User: What does this starting design look like, and how does it sit on its target, a YopX family protein from an unclassified Paenibacillus?

Target: MSRQPKYRAWYKPLGVMIEPEKLEMINFEVKVLGVYLKMDGRGFHKLRLSDFELMLYTGVYDDPFNEDEVEIADGDIIRFECEDIGTVICEVKFQICEFLLISNSFPDGFMRLGEAAEFDREHSWIPFSQRLGNIYENPELFG

Starting design: GRQVTRSEIRKNPDFIFKEFQKQLKKQFGIDVVVKNQKDFQEALDSLSLSQARSIQRELKAALAEKLEKEEAQ

Predicted structure:
Amino acid sequence: MSRQPKYRAWYKPLGVMIEPEKLEMINFEVKVLGVYLKMDGRGFHKLRLSDFELMLYTGVYDDPFNEDEVEIADGDIIRFECEDIGTVICEVKFQICEFLLISNSFPDGFMRLGEAAEFDREHSWIPFSQRLGNIYENPELFG
Amino acid sequence: GRQVTRSEIRKNPDFIFKEFQKQLKKQFGIDVVVKNQKDFQEALDSLSLSQARSIQRELKAALAEKLEKEEAQ
């Protein structure tokens, strides 16, 4: 049985991030999101999908020795140690049907997420990685 | 040998802290107390990436050995 896709959503009109636990539903057929957001004297809203930037979670985690457990998502800005290159700061981007790590430090401008990740029988994760922020909340980190 | 998982690492913090303190002394002559996540992170941040990689390899190996002993019993 496949896992349900997990999203967070950036609400463009207010510039706020809706974390997965506040995202009640996504209806792609009628293009509406149900979100828990305190706005206009109410705590729940059905809003237009077009007002959001959706970010799919990758199923890949950061370094297991980090203090907090972080599952990496589309739009994240991460730092990790890359063999033969050194420390890389990159954007996680879902493009077409795969996740890419985008940085000018890579010869081709990107690395596929699967090339950076290890699998340990239970989870995939990137050794020596740490999430620094994301492109919506921290645009200054990546430029 | 036995590969440790992300979950196994995160479920054994006190063992990891003790072993990290030992490896800091053994590999680099660094004599610090590591009792909690803050101590761990501060010391880890002071290392080069090459040093951190070497220590984390040893941490995983030590945990694998510990788990193998527990599974044999």

Advisor: Every structure and outcome here is computed, and none comes from a binding measurement. The design is a helical minibinder of 73 residues. It sits against an acidic target loop running from Tyr61 to Val70, with the target's Phe65 surrounded by binder residues Ile9, Ile16, Phe40, Gln56, Leu59 and Lys60.

The binder's opening loop and first helix also meet the target's Asp120, Arg121 and Glu122, while its fourth helix lies against the target's Glu81 and Phe128. Each mutant is compared with the current lead, which begins as this design.

User: Does Q3R/Q37P/A52R sacrifice predicted binding strength?

Advisor: Yes, a great deal, and no reliable binding mode emerges. Binder Gln3, in the opening loop, and Gln37, in the third helix, hydrogen bond to the target backbone at Phe119 and Phe65 respectively, while Ala52 only grazes the target's Phe128. Proline cannot supply glutamine's hydrogen bond, but any of the three replacements could be responsible.

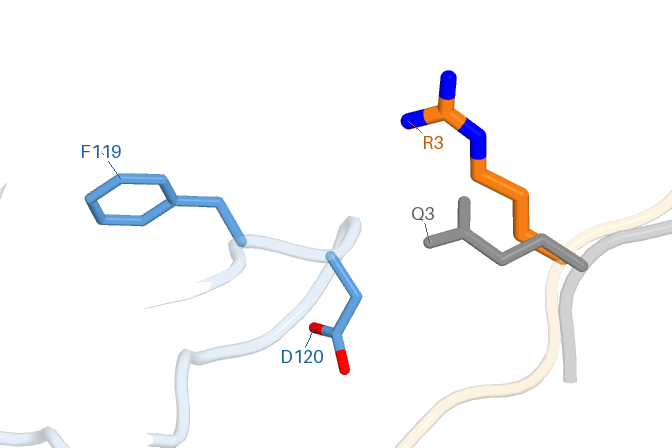
Q3R near target Phe119 and Asp120, with the old side chain gray, the new one orange and target residues blue. Only one of the repeated predictions is pictured each time, with dashes for its possible hydrogen bonds; a bond that most other predictions lack is treated as absent in the text.

User: With V4K/R10Y/Q56L, would you expect a stronger or weaker binder?

Advisor: Much weaker, by prediction, with the binder's placement left uncertain. In the lead, Val4 brushes the target's Asp120, Gln56 rests on its Phe65 and Phe128, and Arg10 hydrogen bonds to its backbone at Pro64, Asn66 and Glu67. Tyrosine could hardly reproduce that network, though this mutant cannot separate the three effects.

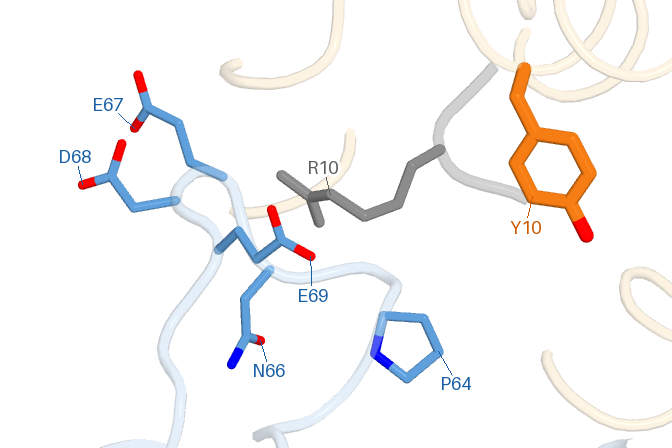
R10Y overlaid on the earlier pose, beside target Pro64 and Asn66 through Glu69.

User: How should R10A rank against the current lead in predicted binding?

Advisor: Far below it, with no dependable pose. This isolates binder position 10, in the first helix. Alanine has neither the reach nor the side-chain donors to engage the target loop's backbone, so those hydrogen bonds, and perhaps the positive charge, appear important.

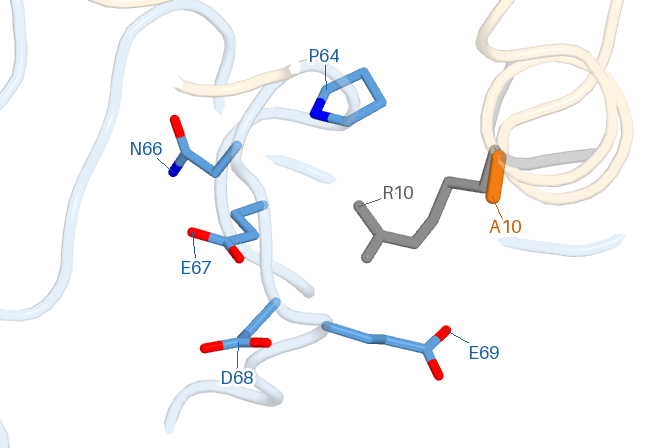
R10A beside target Pro64 and Asn66 through Glu69.

User: Is A52M predicted to bind better, worse or the same?

Advisor: About the same. In the fourth helix, methionine trades alanine's faint contact with target Phe128 for packing against target Glu81. Elsewhere, binder Gln3 loses its hydrogen bond to target Phe119. There seems to be room for a longer side chain but no net benefit, so the lead keeps Ala52.

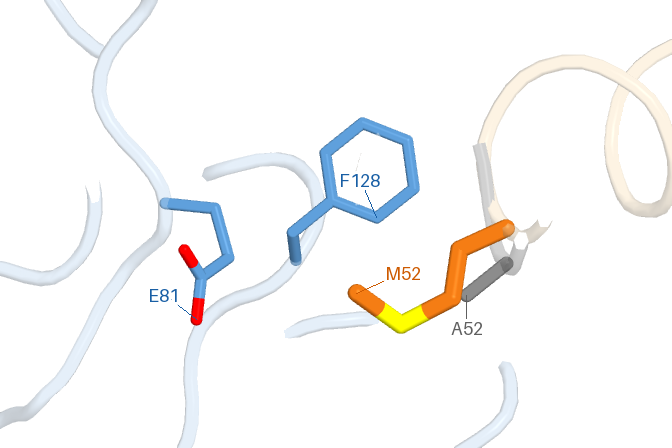
A52M with target Glu81 and Phe128.

User: Does K60Y cost any predicted binding strength?

Advisor: No, predicted strength improves, and this mutant becomes the current lead. Both side chains pack against target Phe65 from the fourth helix, but an aromatic ring plausibly covers it better than a flexible lysine. Binder Arg6 also gains contact with target His123, and Arg10 gains a salt bridge to target Glu69, although Gln3 loses its hydrogen bond to Phe119.

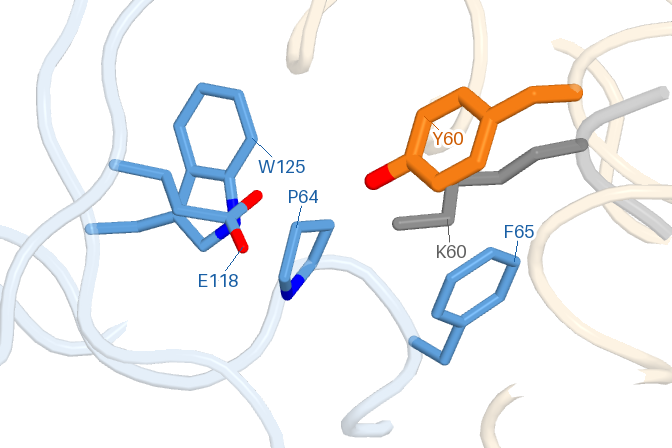
K60Y among target Pro64, Phe65, Glu118 and Trp125.

User: If T5E were made, would the modelled binder be stronger or weaker?

Advisor: Far weaker in the model, which finds no convincing pose. Binder Thr5, just before the first helix, nestles against target Asp120, Arg121 and Glu122. Glutamate would put a longer, negative side chain beside two acids, and repulsion is a likely explanation.

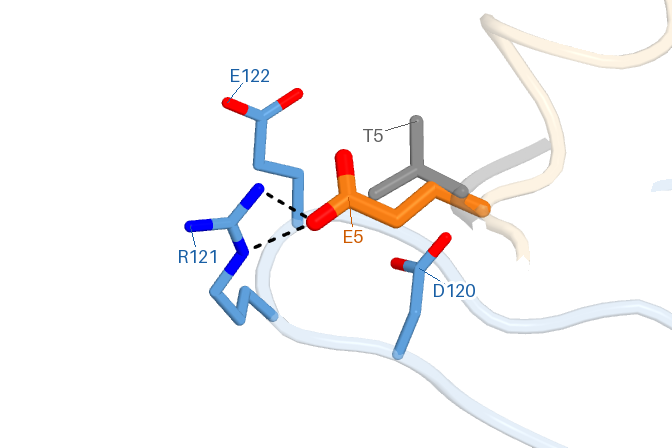
T5E next to target Asp120, Arg121 and Glu122.

User: Where does Q56R rank against the current lead in the predictions?

Advisor: Far below it. Arginine keeps glutamine's packing against target Phe65 and Phe128 and adds a salt bridge to target Asp63. However, binder Arg6 loses its salt bridge and backbone hydrogen bond to target Asp62, and Arg10 loses its salt bridge to Glu69. The new pairing seems to come at the expense of the first helix's grip on the same loop.

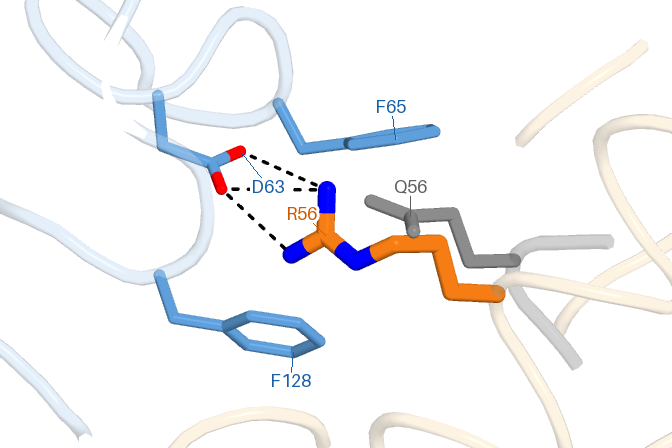
Q56R with target Asp63, Phe65 and Phe128.

User: Can you tell me whether R53Y is computed to be better, worse or the same?

Advisor: Its computed binding is much worse. Tyrosine packs on target Phe128 from the fourth helix, just as arginine does, so the contacts do not explain the drop. One possibility is that this position benefits from a positive charge, given the target's nearby Glu81 and Glu83.

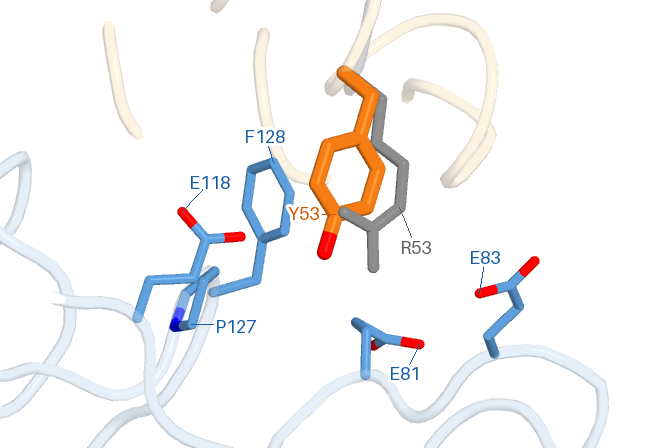
R53Y with target Glu81, Glu83, Glu118, Pro127 and Phe128.

User: Does E8A give up binding strength in the model?

Advisor: Yes, the predicted loss is large, and the pose becomes uncertain. Binder Glu8, in the first helix, forms a salt bridge with target Arg121 that alanine cannot make. Even on a mostly acidic surface, this local positive charge appears to favor an acidic partner.

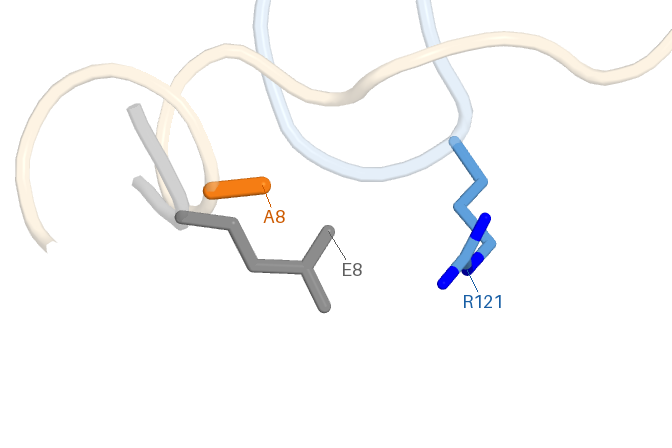
E8A opposite target Arg121.

User: Would you expect L49R to make a stronger or weaker binder?

Advisor: A much weaker one is predicted, without a trustworthy pose. In the lead, binder Leu49 packs from the fourth helix against target Glu81 and Phe128. Arginine might seem a natural partner for the glutamate, but the result suggests that compact, nonpolar packing matters more here.

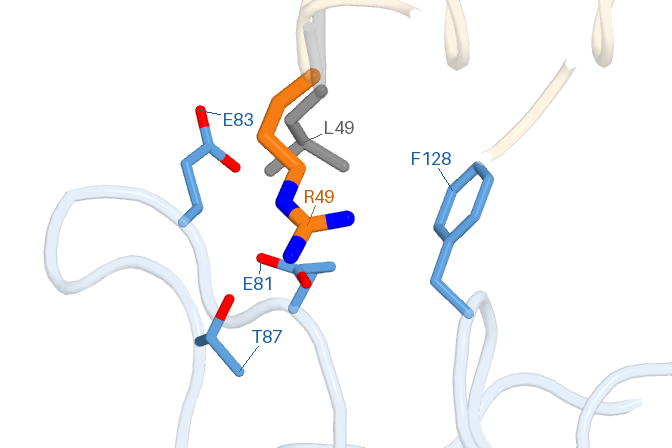
L49R superimposed on the earlier pose, near target Glu81, Glu83, Thr87 and Phe128.

User: How should Q3L/E8V/F40L be ranked against the current lead?

Advisor: Far below it in predicted binding, with no settled position on the target. Binder Gln3 now only skims target Arg121, Glu8 makes the salt bridge to it, and Phe40 packs on target Phe65 from the third helix. Losing Glu8's charge could be enough, judging by E8A, so the effect of either leucine remains unknown.

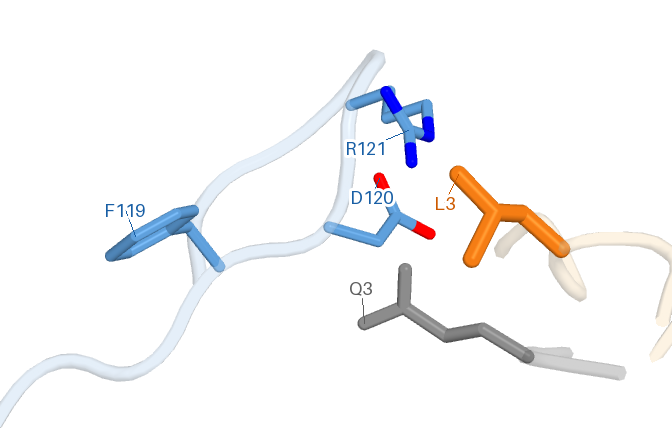
Q3L near target Phe119, Asp120 and Arg121.

User: Is Q37T better, worse or the same for predicted binding?

Advisor: Much worse. Threonine still touches target Glu67, but glutamine's hydrogen bond to the backbone of target Phe65 disappears. The shorter side chain probably cannot reach, which suggests this bond helps hold the loop against the binder.

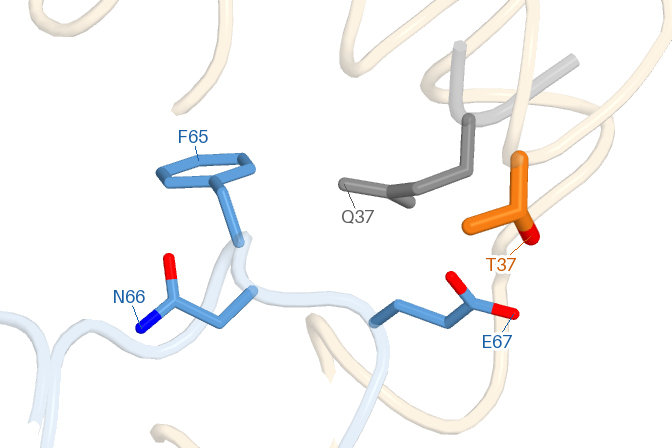
Q37T beside target Phe65, Asn66 and Glu67.

User: Does S7T sacrifice any modelled binding strength?

Advisor: No, modelled strength improves, and Thr7 joins Tyr60 in the current lead. Serine and threonine both hydrogen bond to target Glu122 from the first helix, so the contacts offer no clear reason. The extra methyl group may help hold the hydroxyl in a useful orientation.

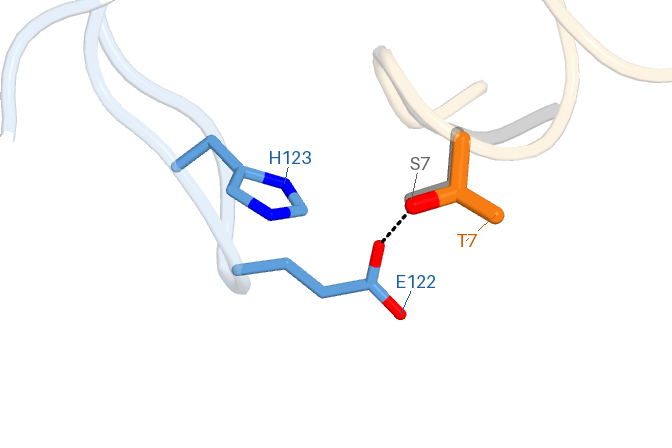
S7T with target Glu122 and His123.

User: If Q56R were made on this lead, would you expect stronger or weaker binding?

Advisor: Far weaker binding is predicted, and this time the pose itself is unreliable. Binder Gln56 sits against target Phe65 and Phe128 in the lead, and having Thr7 does not make arginine a workable single replacement there.

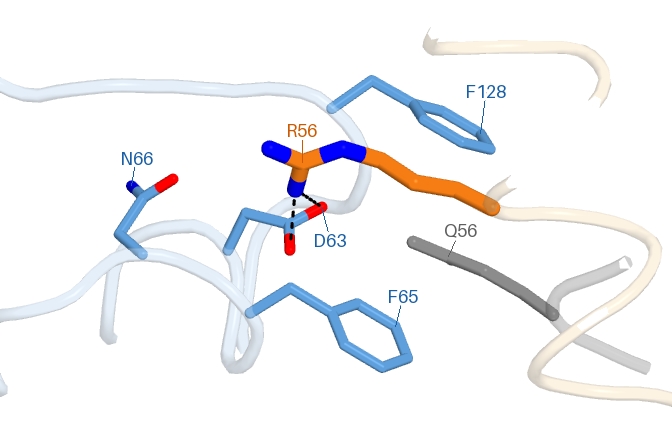
Q56R among target Asp63, Phe65, Asn66 and Phe128.

User: How does R10K/R53K/Q56R rank against the current lead in predicted binding?

Advisor: Above it, so all three replacements carry forward. Binder Lys10 keeps the hydrogen bonds to the target backbone at Pro64 and Asn66, swaps the one at Glu67 for Asp68, and packs on Pro64, giving up arginine's contacts with Glu69. Lys53 stays on target Phe128 and adds a salt bridge to Glu83. Arg56 pairs with target Asp63 while still packing on Phe65 and Phe128. Binder Thr5 loses contact with target Glu122.

Unlike in the first Q56R mutant, binder Arg6 retains its hold on target Asp62. The lysines may let the target accommodate Arg56, but no one replacement can be credited.

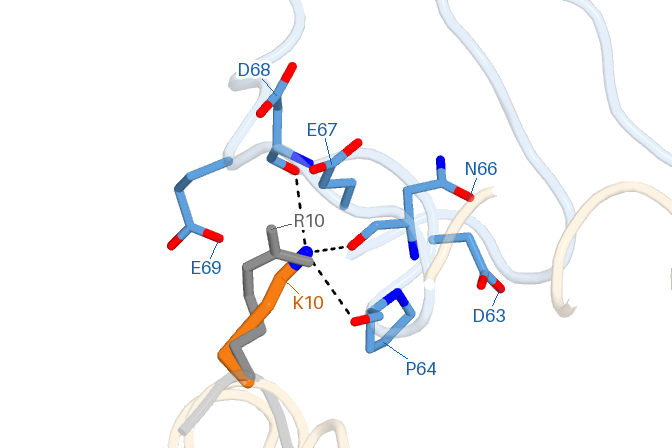
R10K beside target Asp63, Pro64 and Asn66 through Glu69.

User: Is R6Q/I9E/F40I predicted to be better, worse or the same?

Advisor: Far worse, with no credible pose. In the lead, binder Arg6 forms salt bridges with target Asp62 and Glu69 and packs against Tyr61, Pro64, His123 and Trp125. Glutamine removes its charge, while the other replacements alter Ile9 and Phe40, both neighbors of target Phe65. Their separate effects are unresolved here.

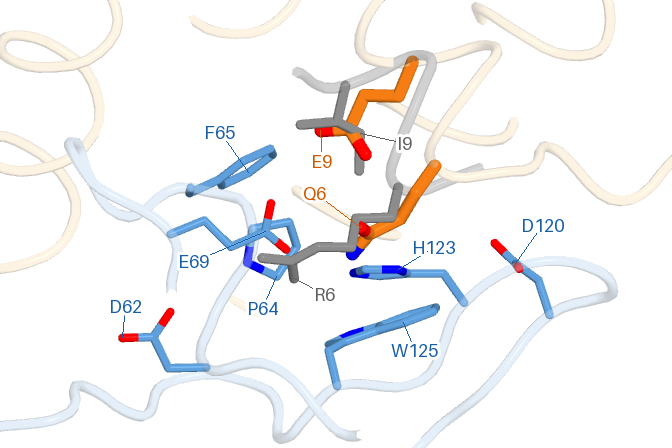
R6Q and I9E with target Asp62, Pro64, Phe65, Glu69, Asp120, His123 and Trp125.

User: Does I9E alone sacrifice predicted binding strength?

Advisor: Yes, heavily, and again no pose is dependable. Binder Ile9 packs from the first helix against target Pro64 and Phe65. Glutamate would press a charge against those nonpolar residues, within an already acidic loop. This replacement could by itself account for the previous result.

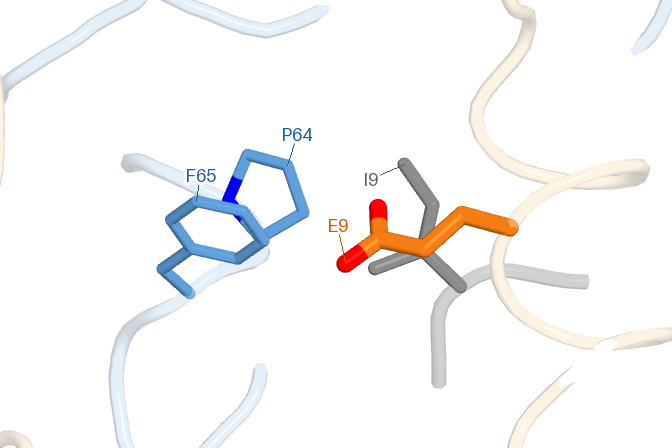
I9E against target Pro64 and Phe65.

User: With R56Q/L59Y/Y60I, would you expect a stronger or weaker binder?

Advisor: The prediction is much weaker, with the binding mode in doubt. All three fourth-helix residues touch target Phe65 in the lead. Glutamine cannot keep the salt bridge to target Asp63, tyrosine at 59 may crowd the site, and isoleucine at 60 removes an aromatic ring. Their shares of the loss cannot be separated.

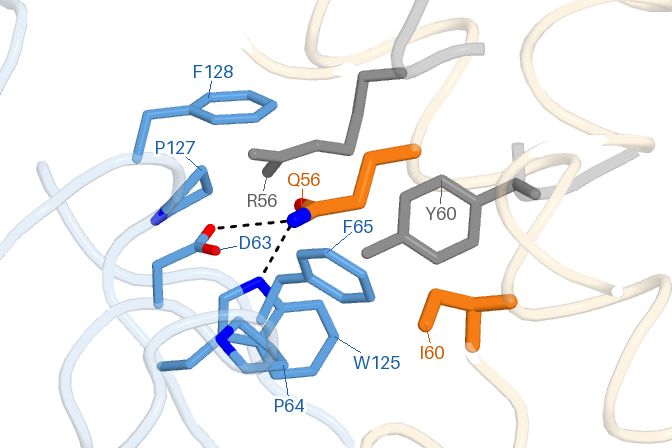
R56Q and Y60I with target Asp63, Pro64, Phe65, Trp125, Pro127 and Phe128.

User: Which design comes out best overall?

Advisor: The one carrying S7T/R10K/R53K/Q56R/K60Y. It is predicted to bind far better than the starting design, and its interface is modelled with confidence.

Final design: GRQVTRTEIKKNPDFIFKEFQKQLKKQFGIDVVVKNQKDFQEALDSLSLSQAKSIRRELYAALAEKLEKEEAQ

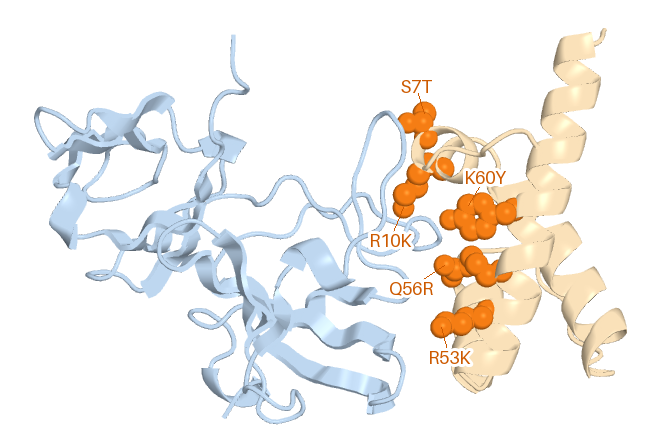
The whole final complex, with the target pale blue, the binder pale orange and side chains that differ from the start as orange spheres.

User: What does this target want from a binder?

Advisor: The predictions favor a largely nonpolar cradle for target Phe65, built from binder Ile9, Ile16, Phe40, Leu59 and an aromatic Tyr60, with Leu49 covering target Phe128. Around these they favor side chains long enough to hydrogen bond to the target loop's backbone, as Gln37 and Lys10 do, and a threonine at 7 facing target Glu122.

Positive charges are favored in particular places: binder Arg6 meets target Asp62 and Glu69, Lys53 meets Glu83, and Arg56 meets Asp63. Arg56 is supported only alongside Lys10 and Lys53. Binder Glu8 also looks worth keeping, although its salt bridge to target Arg121 is not among the final modelled contacts.

The predictions argue against glutamate at binder positions 5 and 9, arginine at 49, tyrosine at 53, and short side chains at 8, 10 and 37. Above all, they favor adding charge only where the existing packing and hydrogen bonds to the target's acidic loop can be preserved.